# Recognition of a PqqD family chaperone by an antibody Fv

The target was a PqqD family peptide modification chaperone from Acidobacteriota, or possibly one domain of it: MTPDSIPQMTPGYRLHPIQDVVLIPEGVLELSGPSRDILLEVDGKRTVREIVHHLAAKYEGADENEMLDDVVALLGRLAERGVLQG

The starting binder was an antibody Fv: VH: EVKLVESGGGLVKLGGSLKLSCAASGFTFSSYAMSWVRQTPEKRLELVAAISAYSGRTYYPDTVKGLFTISRDNAKNTLYLQMSRLKSEDTALYYCTREELGIGKGRQLDYWGQGTSVTVSS VL: DIVLTQSTSSLSASLGDRVTITCRASQDISKYLSWYQQRPDGTVKLLIYYSSNLASGVPSRFSGSGSGTDYSLTITNLEQEDIATYFCQQGLSYARFTFGGGTKLEIK

Co-folded model of the target and the binder:
């Protein structure tokens, strides 16, 4: 996962509409930290950098470069768990 | 189970150097920002260094900038703090800490080690 | 730098009591405030983040509140294991995070 990656939910996986979980064929994957908030922005169309640019405009006091570092790391963790492809 | 184990503390003379280590296990070390936090004899907590997960960006407060160096070896799941030109004010209990991403929720230190003691003597 | 003030440095209470610990910030920190418990053996645990969110595994007798510059930690039904020093910490996005001076809680 890099700033220029275009993250996408693994086919058949869905973010729960309310809870901090991902629905998968085998059951659920629990999410922690801001994972749900970041996954809401994953659309298979924007790069990680573009997602971060949007998020940085949304939150007070955000440093875009620091947020980019954090979001790349988080999306990498989700990809290792099989939640994302791309 | 997330574990952070610090080592390398001890007694050191004024102007001396010391390298602290923190062994991490139970999580994907390379995916987390990490920090060193010290507790002074007066029981105050102070951030002394931080390092990001992806780019390796570092941060130091002015009190230790140019004197302390944080680094990480992701292959060994180990965080380091190199301390130089130690002063009596550097006497403290040094904690290794893991940062959780703070997007919209602030930054927090969700796991702490037990600490390693550094005593700087004259 | 953002200064956090815990006006009470030491607090004595009885088992079963309700106690409230305060933390005041030198500027608006937009609820980017966490609470930590340091037990007498030196172990430190995250209790609360984002002013009021309970961290994983923390008993529900702990709660947090506040916004702007004024924040508090409340412990109900005080237990022996709650003997500790409690620290607030500001984590404003990308800002250098800082800690309050701590409030030591003792059981009578």
């Amino acid at each position: 996962m890099t700033p220029d990656s275009i993250p996408q939910m693994t086919p058949g996986y869905r973010l729960h509409p309310i809870q901090d979980v991902v629905l998968i064929p085998e059951g659920v994957l629990e999410l922690s930290g801001p994972s749900r908030d970041i996954l809401l922005e994953v659309d298979g169309k924007r790069t990680v950098r573009e997602i971060v640019h949007h998020l940085a405009a949304k939150y007070e006091g955000a440093d875009e470069n620091e947020m980019l570092d954090d979001v790349v790391a988080l999306l990498g963790r989700l990809a290792e768990r099989g939640v994302l492809q791309g | 189970e997330v574990k952070l184990v610090e080592s390398g503390g001890g007694l050191v003379k004024l102007g001396g150097s010391l390298k602290l280590s923190c062994a991490a296990s139970g999580f994907t070390f390379s995916s987390y920002a990490m920090s060193w936090v010290r507790q002074t004899p007066e029981k105050r907590l102070e951030l002394v260094a931080a390092i990001s997960a992806y780019s390796g960006r570092t941060y130091y407060p002015d009190t230790v900038k140019g004197l302390f160096t944080i680094s990480r070896d992701n292959a060994k799941n180990t965080l380091y703090l190199q301390m130089s030109r130690l002063k009596s004010e550097d006497t403290a209990l040094y904690y290794c800490t893991r940062e959780e991403l703070g997007i919209g929720k602030g930054r927090q230190l969700d796991y702490w080690g037990q600490g390693t003691s550094v005593t700087v003597s004259s | 730098d953002i200064v956090l003030t815990q006006s009470t440095s030491s607090l004595s209470a009885s088992l079963g009591d309700r106690v409230t610990i305060t933390c005041r910030a030198s500027q608006d920190i937009s609820k980017y405030l966490s609470w930590y418990q340091q037990r007498p053996d030196g172990t430190v645990k995250l209790l609360i983040y984002y002013s009021s969110n309970l961290a994983s595994g923390v008993p529900s007798r702990f709660s947090g509140s506040g916004s702007g510059t004024d924040y508090s930690l409340t412990i109900t039904n005080l237990e022996q294991e709650d003997i500790a020093t409690y620290f607030c910490q500001q984590g404003l996005s990308y800002a250098r995070f800082t800690f309050g001076g701590g409030t030591k809680l003792e059981i009578k």

The site was largely helical. It combined an acidic stretch (Glu66, Asp69, Asp70), a hydrophobic patch (Pro34, Ile38, Tyr59, Met67) and the charged residues Arg77 and Glu80. Binder residues are marked HC (heavy chain) or LC (light chain), unmarked residues belong to the target, and numbering is sequential along each chain.

All structures and effects on binding came from prediction, not laboratory measurement. Each trial made one substitution in the reference, the best design up to that point, and only improvements were carried forward.

## Trial 1. LC Tyr94→Phe

LC Tyr94 rested against Glu66. With phenylalanine in its place, predicted binding held, and the reference stood. The new ring kept that packing, a backbone hydrogen bond to Glu66 appeared, and HC Arg57 also met Glu66. The tyrosine hydroxyl therefore seemed dispensable.

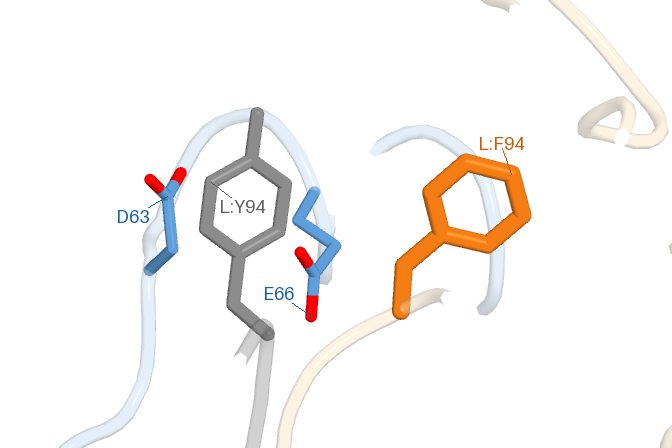
LC Tyr94→Phe beside Asp63 and Glu66, with the old side chain gray, the new one orange and target residues blue. Here and below, any dashes link polar atoms that lie close in one sampled model; the discussion ignores those that don't recur across predictions.

## Trial 2. HC Arg107→Ser

HC Arg107 formed a salt bridge with Asp70. Its replacement by serine was a predicted loss for binding. The variant could not be placed reliably on the target, so the cause is uncertain, but a short, neutral side chain could not have preserved the charge pairing.

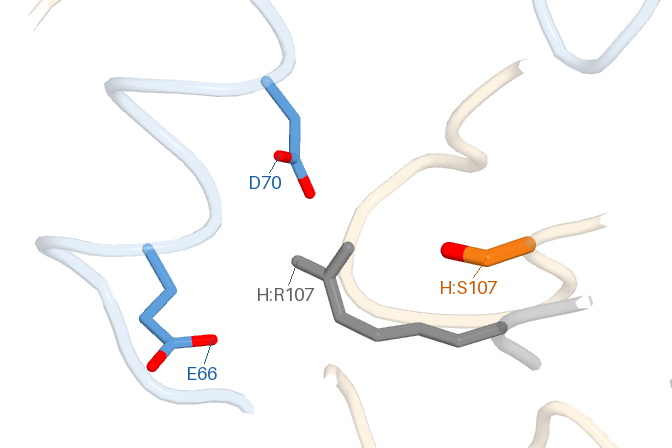
HC Arg107→Ser beside Glu66 and Asp70.

## Trial 3. HC Ile103→Leu

HC Ile103 lay against Ile38, Tyr59 and Met67. Following substitution by leucine, the Fv was predicted to bind more strongly and became the reference. Leucine kept those contacts and added Pro34. Moving the branch one carbon farther from the backbone probably let the same nonpolar volume fit the patch better.

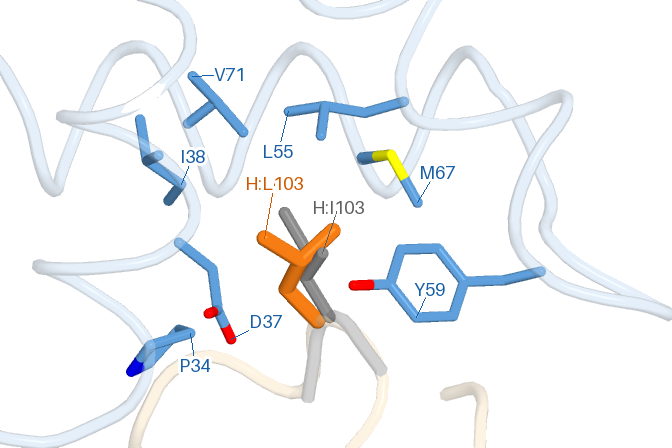
HC Ile103→Leu among Pro34, Ile38, Tyr59 and Met67.

## Trial 4. HC Arg57→Asn

In the new reference, HC Arg57 touched Asn65 and formed a salt bridge with Asp69. With asparagine there, computed binding appeared diminished. Asparagine made no lasting contact with the target, and HC Ser52 lost its packing against Asp69. Arginine's reach and positive charge probably both suited this acidic surface.

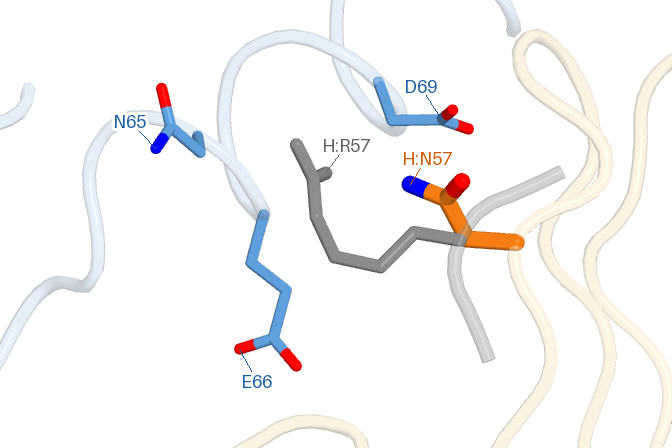
HC Arg57→Asn beside Asn65, Glu66 and Asp69.

## Trial 5. HC Tyr54→Asp

HC Tyr54 covered Pro3 and Val72. Exchanging it for aspartate brought a large predicted regression from the reference. No dependable arrangement of the complex emerged. Plausibly, the substitution both removed nonpolar packing and put a repelling negative charge near Asp69.

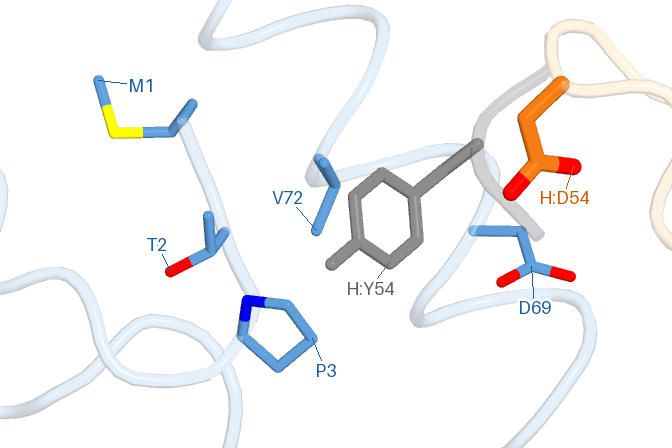
HC Tyr54→Asp beside Pro3, Asp69 and Val72.

## Trial 6. LC Tyr94→His

LC Tyr94 now met Glu66 through packing and a backbone hydrogen bond. Modeling suggested that with histidine the binder gained affinity, and this variant became the reference. Histidine preserved those interactions and added a side-chain hydrogen bond to Glu66, although HC Leu101 lost touch with Leu74. Its ring nitrogen probably offered a well-placed donor that neither tyrosine nor phenylalanine supplied.

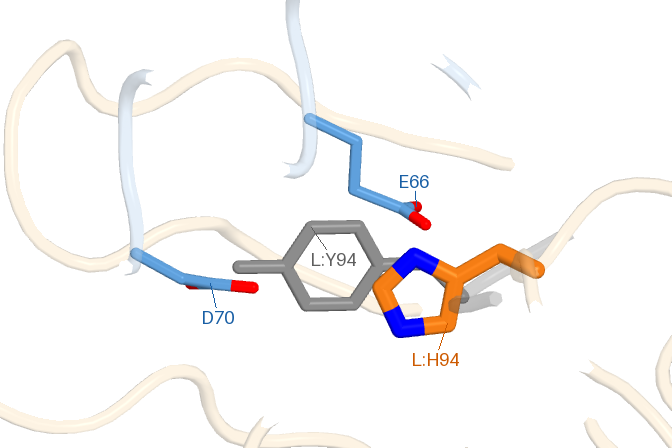
LC Tyr94→His beside Glu66 and Asp70.

## Trial 7. HC Ser52→Ile

HC Ser52 sat against Asp69 and hydrogen-bonded to it. When isoleucine replaced it, predicted binding worsened sharply. The packing survived but the hydrogen bond did not, and a salt bridge gained between HC Arg57 and Asp69 failed to compensate. Crowding a carboxylate with a nonpolar group in place of a hydroxyl was the likely cost.

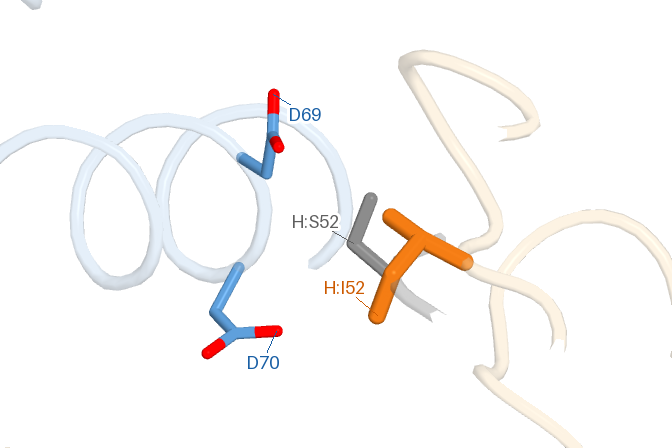
HC Ser52→Ile beside Asp69 and Asp70.

## Trial 8. HC Leu101→Ile

HC Leu101 contacted Pro34 and Asp70. The change to isoleucine was neutral for predicted binding and was not kept. Isoleucine retained those neighbors and also reached Leu74, suggesting that either isomer filled the space adequately.

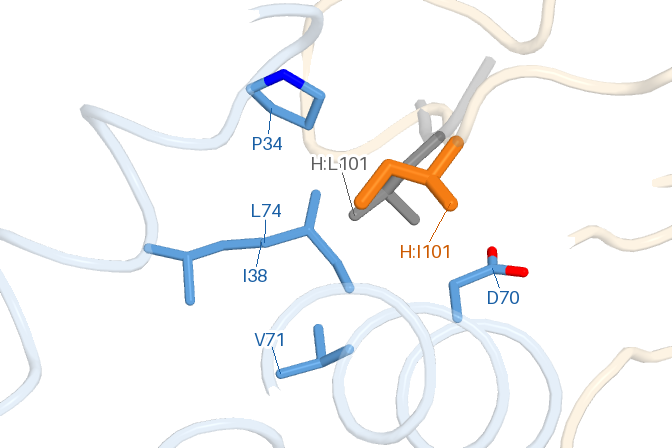
HC Leu101→Ile among Pro34, Asp70 and Leu74.

## Trial 9. HC Ser55→Thr

HC Ser55 hydrogen-bonded to Asp69. Following substitution by threonine, the Fv was expected to bind about as strongly as before, so serine stayed. Threonine kept the bond and added packing and a backbone hydrogen bond to the same aspartate. The hydroxyl common to both residues was probably what mattered.

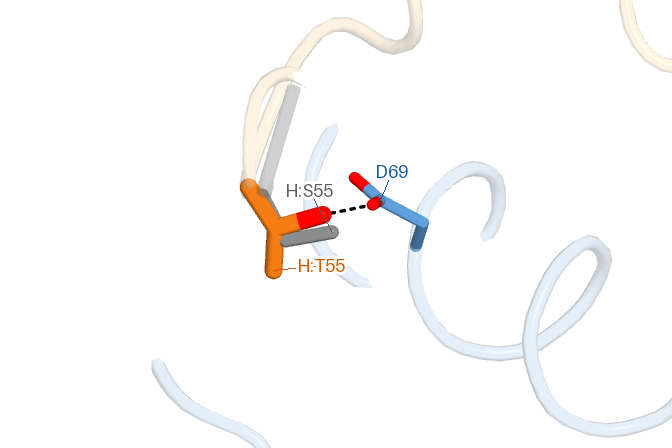
HC Ser55→Thr beside Asp69.

## Trial 10. HC Arg107→Tyr

HC Arg107 by now lay along Glu66 and formed salt bridges with it and Asp70. In the presence of tyrosine, modeled binding appeared greatly diminished. Tyrosine made only a hydrogen bond to Asp70, while LC His94 lost its hydrogen bonds to Glu66 and LC Leu92 parted from Ala62. Contacts gained by HC Thr28, HC Arg57 and HC Leu101 did not offset this. The neutral ring probably both forfeited charge pairing and disturbed the light chain's fit.

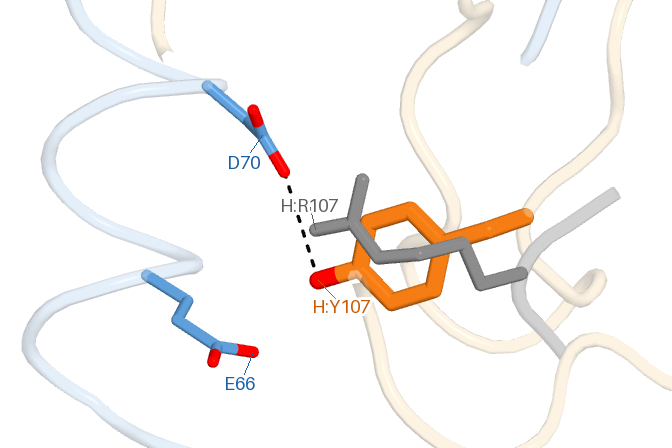
HC Arg107→Tyr beside Glu66 and Asp70.

## Trial 11. HC Ser31→Leu

HC Ser31 touched Arg77 and made a backbone hydrogen bond to it. Leucine here was a predicted improvement on the reference and was carried forward. It kept the backbone bond while spreading across Gly76, Arg77 and Glu80. HC Thr28 gained packing and a hydrogen bond with Glu80, and HC Tyr32 a hydrogen bond with Arg77. The larger side chain likely seated the whole loop better on the helix.

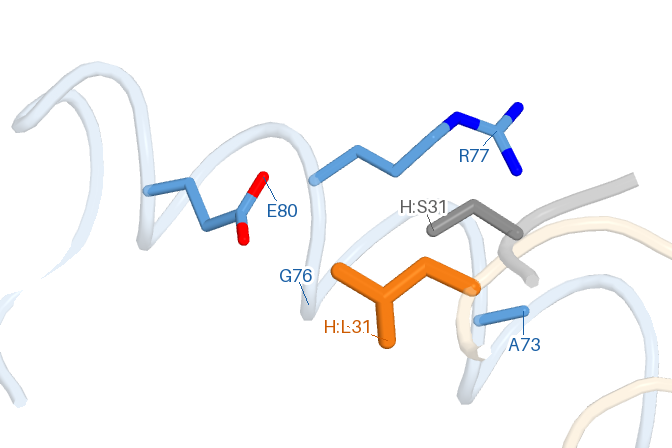
HC Ser31→Leu beside Ala73, Gly76, Arg77 and Glu80.

## Trial 12. LC Leu92→Phe

LC Leu92 leaned on Ala62 in a target loop. Modeling suggested that with phenylalanine the binder lost affinity. The ring found no stable contact, and the losses elsewhere included the backbone hydrogen bond between LC His94 and Glu66, though HC Ser55 gained one with Asp69. The rigid ring may have fitted poorly beside the loop.

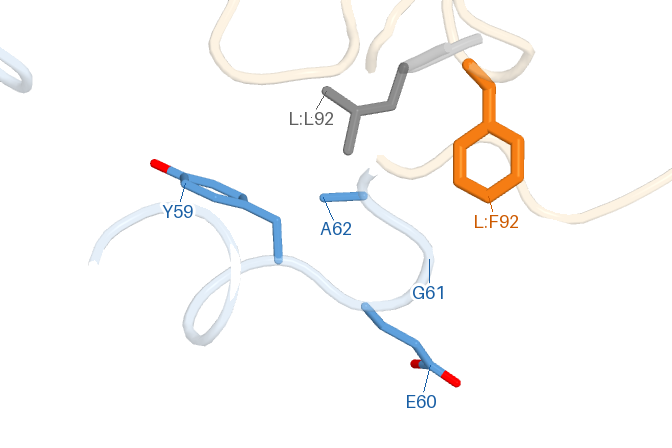
LC Leu92→Phe beside Tyr59, Glu60, Gly61 and Ala62.

## Trial 13. HC Arg107→Ser

Serine was tried again in the updated reference, where HC Arg107 paired with Glu66 and Asp70. Predicted binding worsened. Serine did not engage the target consistently, and nearby packing thinned, including that of HC Leu101 with Val71 and HC Leu103 with Asp37. Together with the tyrosine result, this pointed to a need for a long, positively charged side chain.

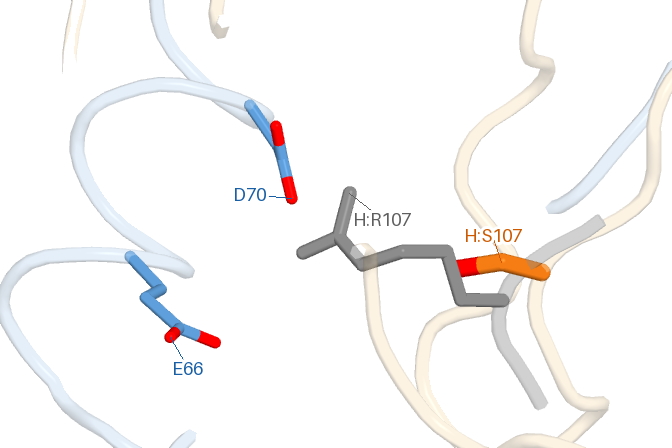
HC Arg107→Ser with Glu66 and Asp70.

## Trial 14. HC Leu101→Ile

HC Leu101 now touched Val71 as well as Pro34 and Asp70. Isoleucine was again computed to be binding-neutral, and leucine remained. The new side chain traded Val71 for Leu74. HC Glu100 parted from Pro34, and Asp37 lost its packing with HC Leu103 and its salt bridge with HC Lys105. The contacts alone did not explain why these losses cost so little.

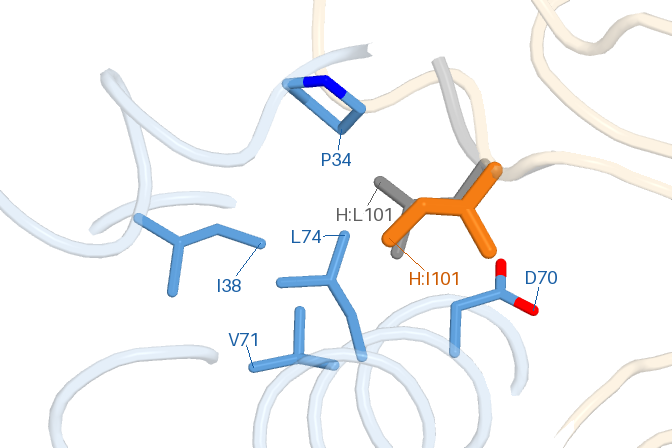
HC Leu101→Ile among Pro34, Asp70, Val71 and Leu74.

## Trial 15. HC Tyr54→Gly

HC Tyr54 lay across Pro3, Asp69 and Val72. Following its replacement by glycine, the Fv was predicted to bind more weakly. Glycine held no persistent contact, HC Ser52 lost its hydrogen bond to Asp69, and HC Leu101 left Val71. Because no charge was introduced, the ring itself appeared to contribute, perhaps also by steadying its loop.

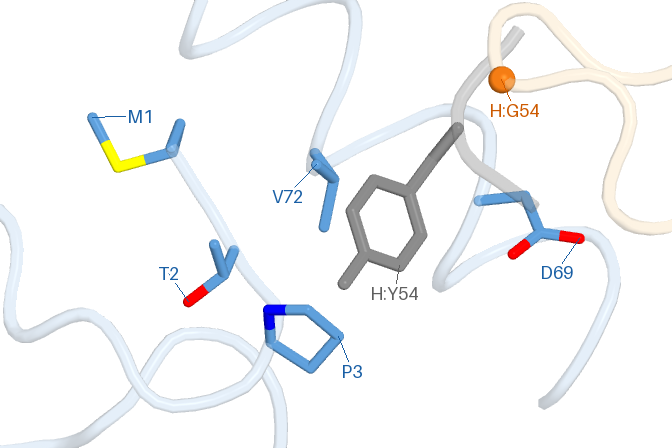
HC Tyr54→Gly beside Pro3, Asp69 and Val72.

## Trial 16. HC Glu100→Lys

HC Glu100 touched Pro34 and formed a salt bridge with Arg77. With lysine there, predicted binding appeared severely diminished. The binder's position on the target could not be modeled with confidence. Reversing the charge presumably turned attraction to Arg77 into repulsion, despite the acidity of much of the site.

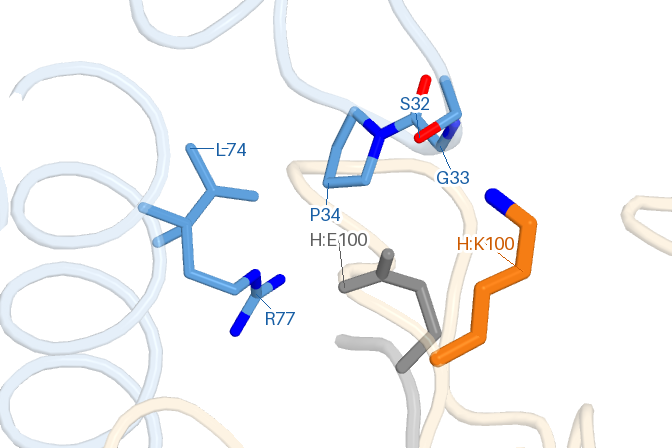
HC Glu100→Lys, overlaid on the reference's pose, beside Gly33, Pro34, Leu74 and Arg77.

## Trial 17. HC Leu103→Tyr

HC Leu103 nestled among Pro34, Asp37, Ile38, Leu55, Tyr59 and Met67. Substituting tyrosine was a predicted regression from the reference. It only grazed Asp37 and Tyr59, and the neighboring losses included the salt bridge from HC Lys105 to Asp37. Tyrosine was probably too large and polar for a recess that accepted isoleucine and favored leucine.

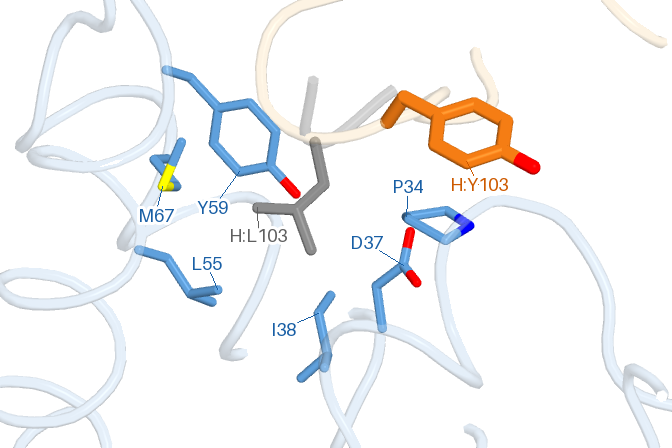
HC Leu103→Tyr among Pro34, Asp37, Ile38, Leu55, Tyr59 and Met67.

## The final design and the target's preferences

The best design, reached in trial 11, combined HC Ile103→Leu, LC Tyr94→His and HC Ser31→Leu: VH: EVKLVESGGGLVKLGGSLKLSCAASGFTFSLYAMSWVRQTPEKRLELVAAISAYSGRTYYPDTVKGLFTISRDNAKNTLYLQMSRLKSEDTALYYCTREELGLGKGRQLDYWGQGTSVTVSS VL: DIVLTQSTSSLSASLGDRVTITCRASQDISKYLSWYQQRPDGTVKLLIYYSSNLASGVPSRFSGSGSGTDYSLTITNLEQEDIATYFCQQGLSHARFTFGGGTKLEIK

It was predicted to bind far better than the starting Fv, through a confidently modeled interface.

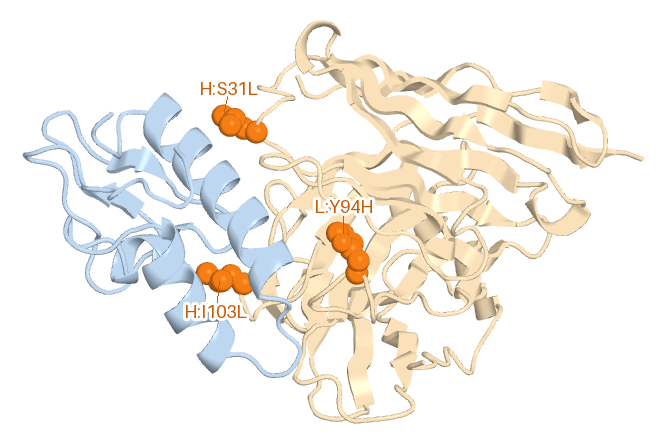
The final complex, with the target pale blue, the binder pale orange and the substituted side chains as orange spheres.

Along the acidic stretch, the predictions favored positive charges and hydrogen-bond donors: HC Arg107 for Glu66 and Asp70, LC His94 for Glu66, and HC Arg57 with small hydroxyl residues at HC 52 and HC 55 for Asp69. Arg77 called for the opposite charge, supplied by HC Glu100.

For packing, they favored leucine at HC 103 in the hydrophobic patch, at HC 31 on the helix and at LC 92 beside Ala62, with tyrosine at HC 54 over Pro3 and Val72. HC 101 accepted leucine or isoleucine, and HC 55 serine or threonine, so added contacts did not always mean stronger predicted binding.

The models argued against placing like charges together, shortening the arginines, removing the HC 54 ring, putting nonpolar bulk at HC 52, and introducing large aromatic rings at HC 103, HC 107 or LC 92.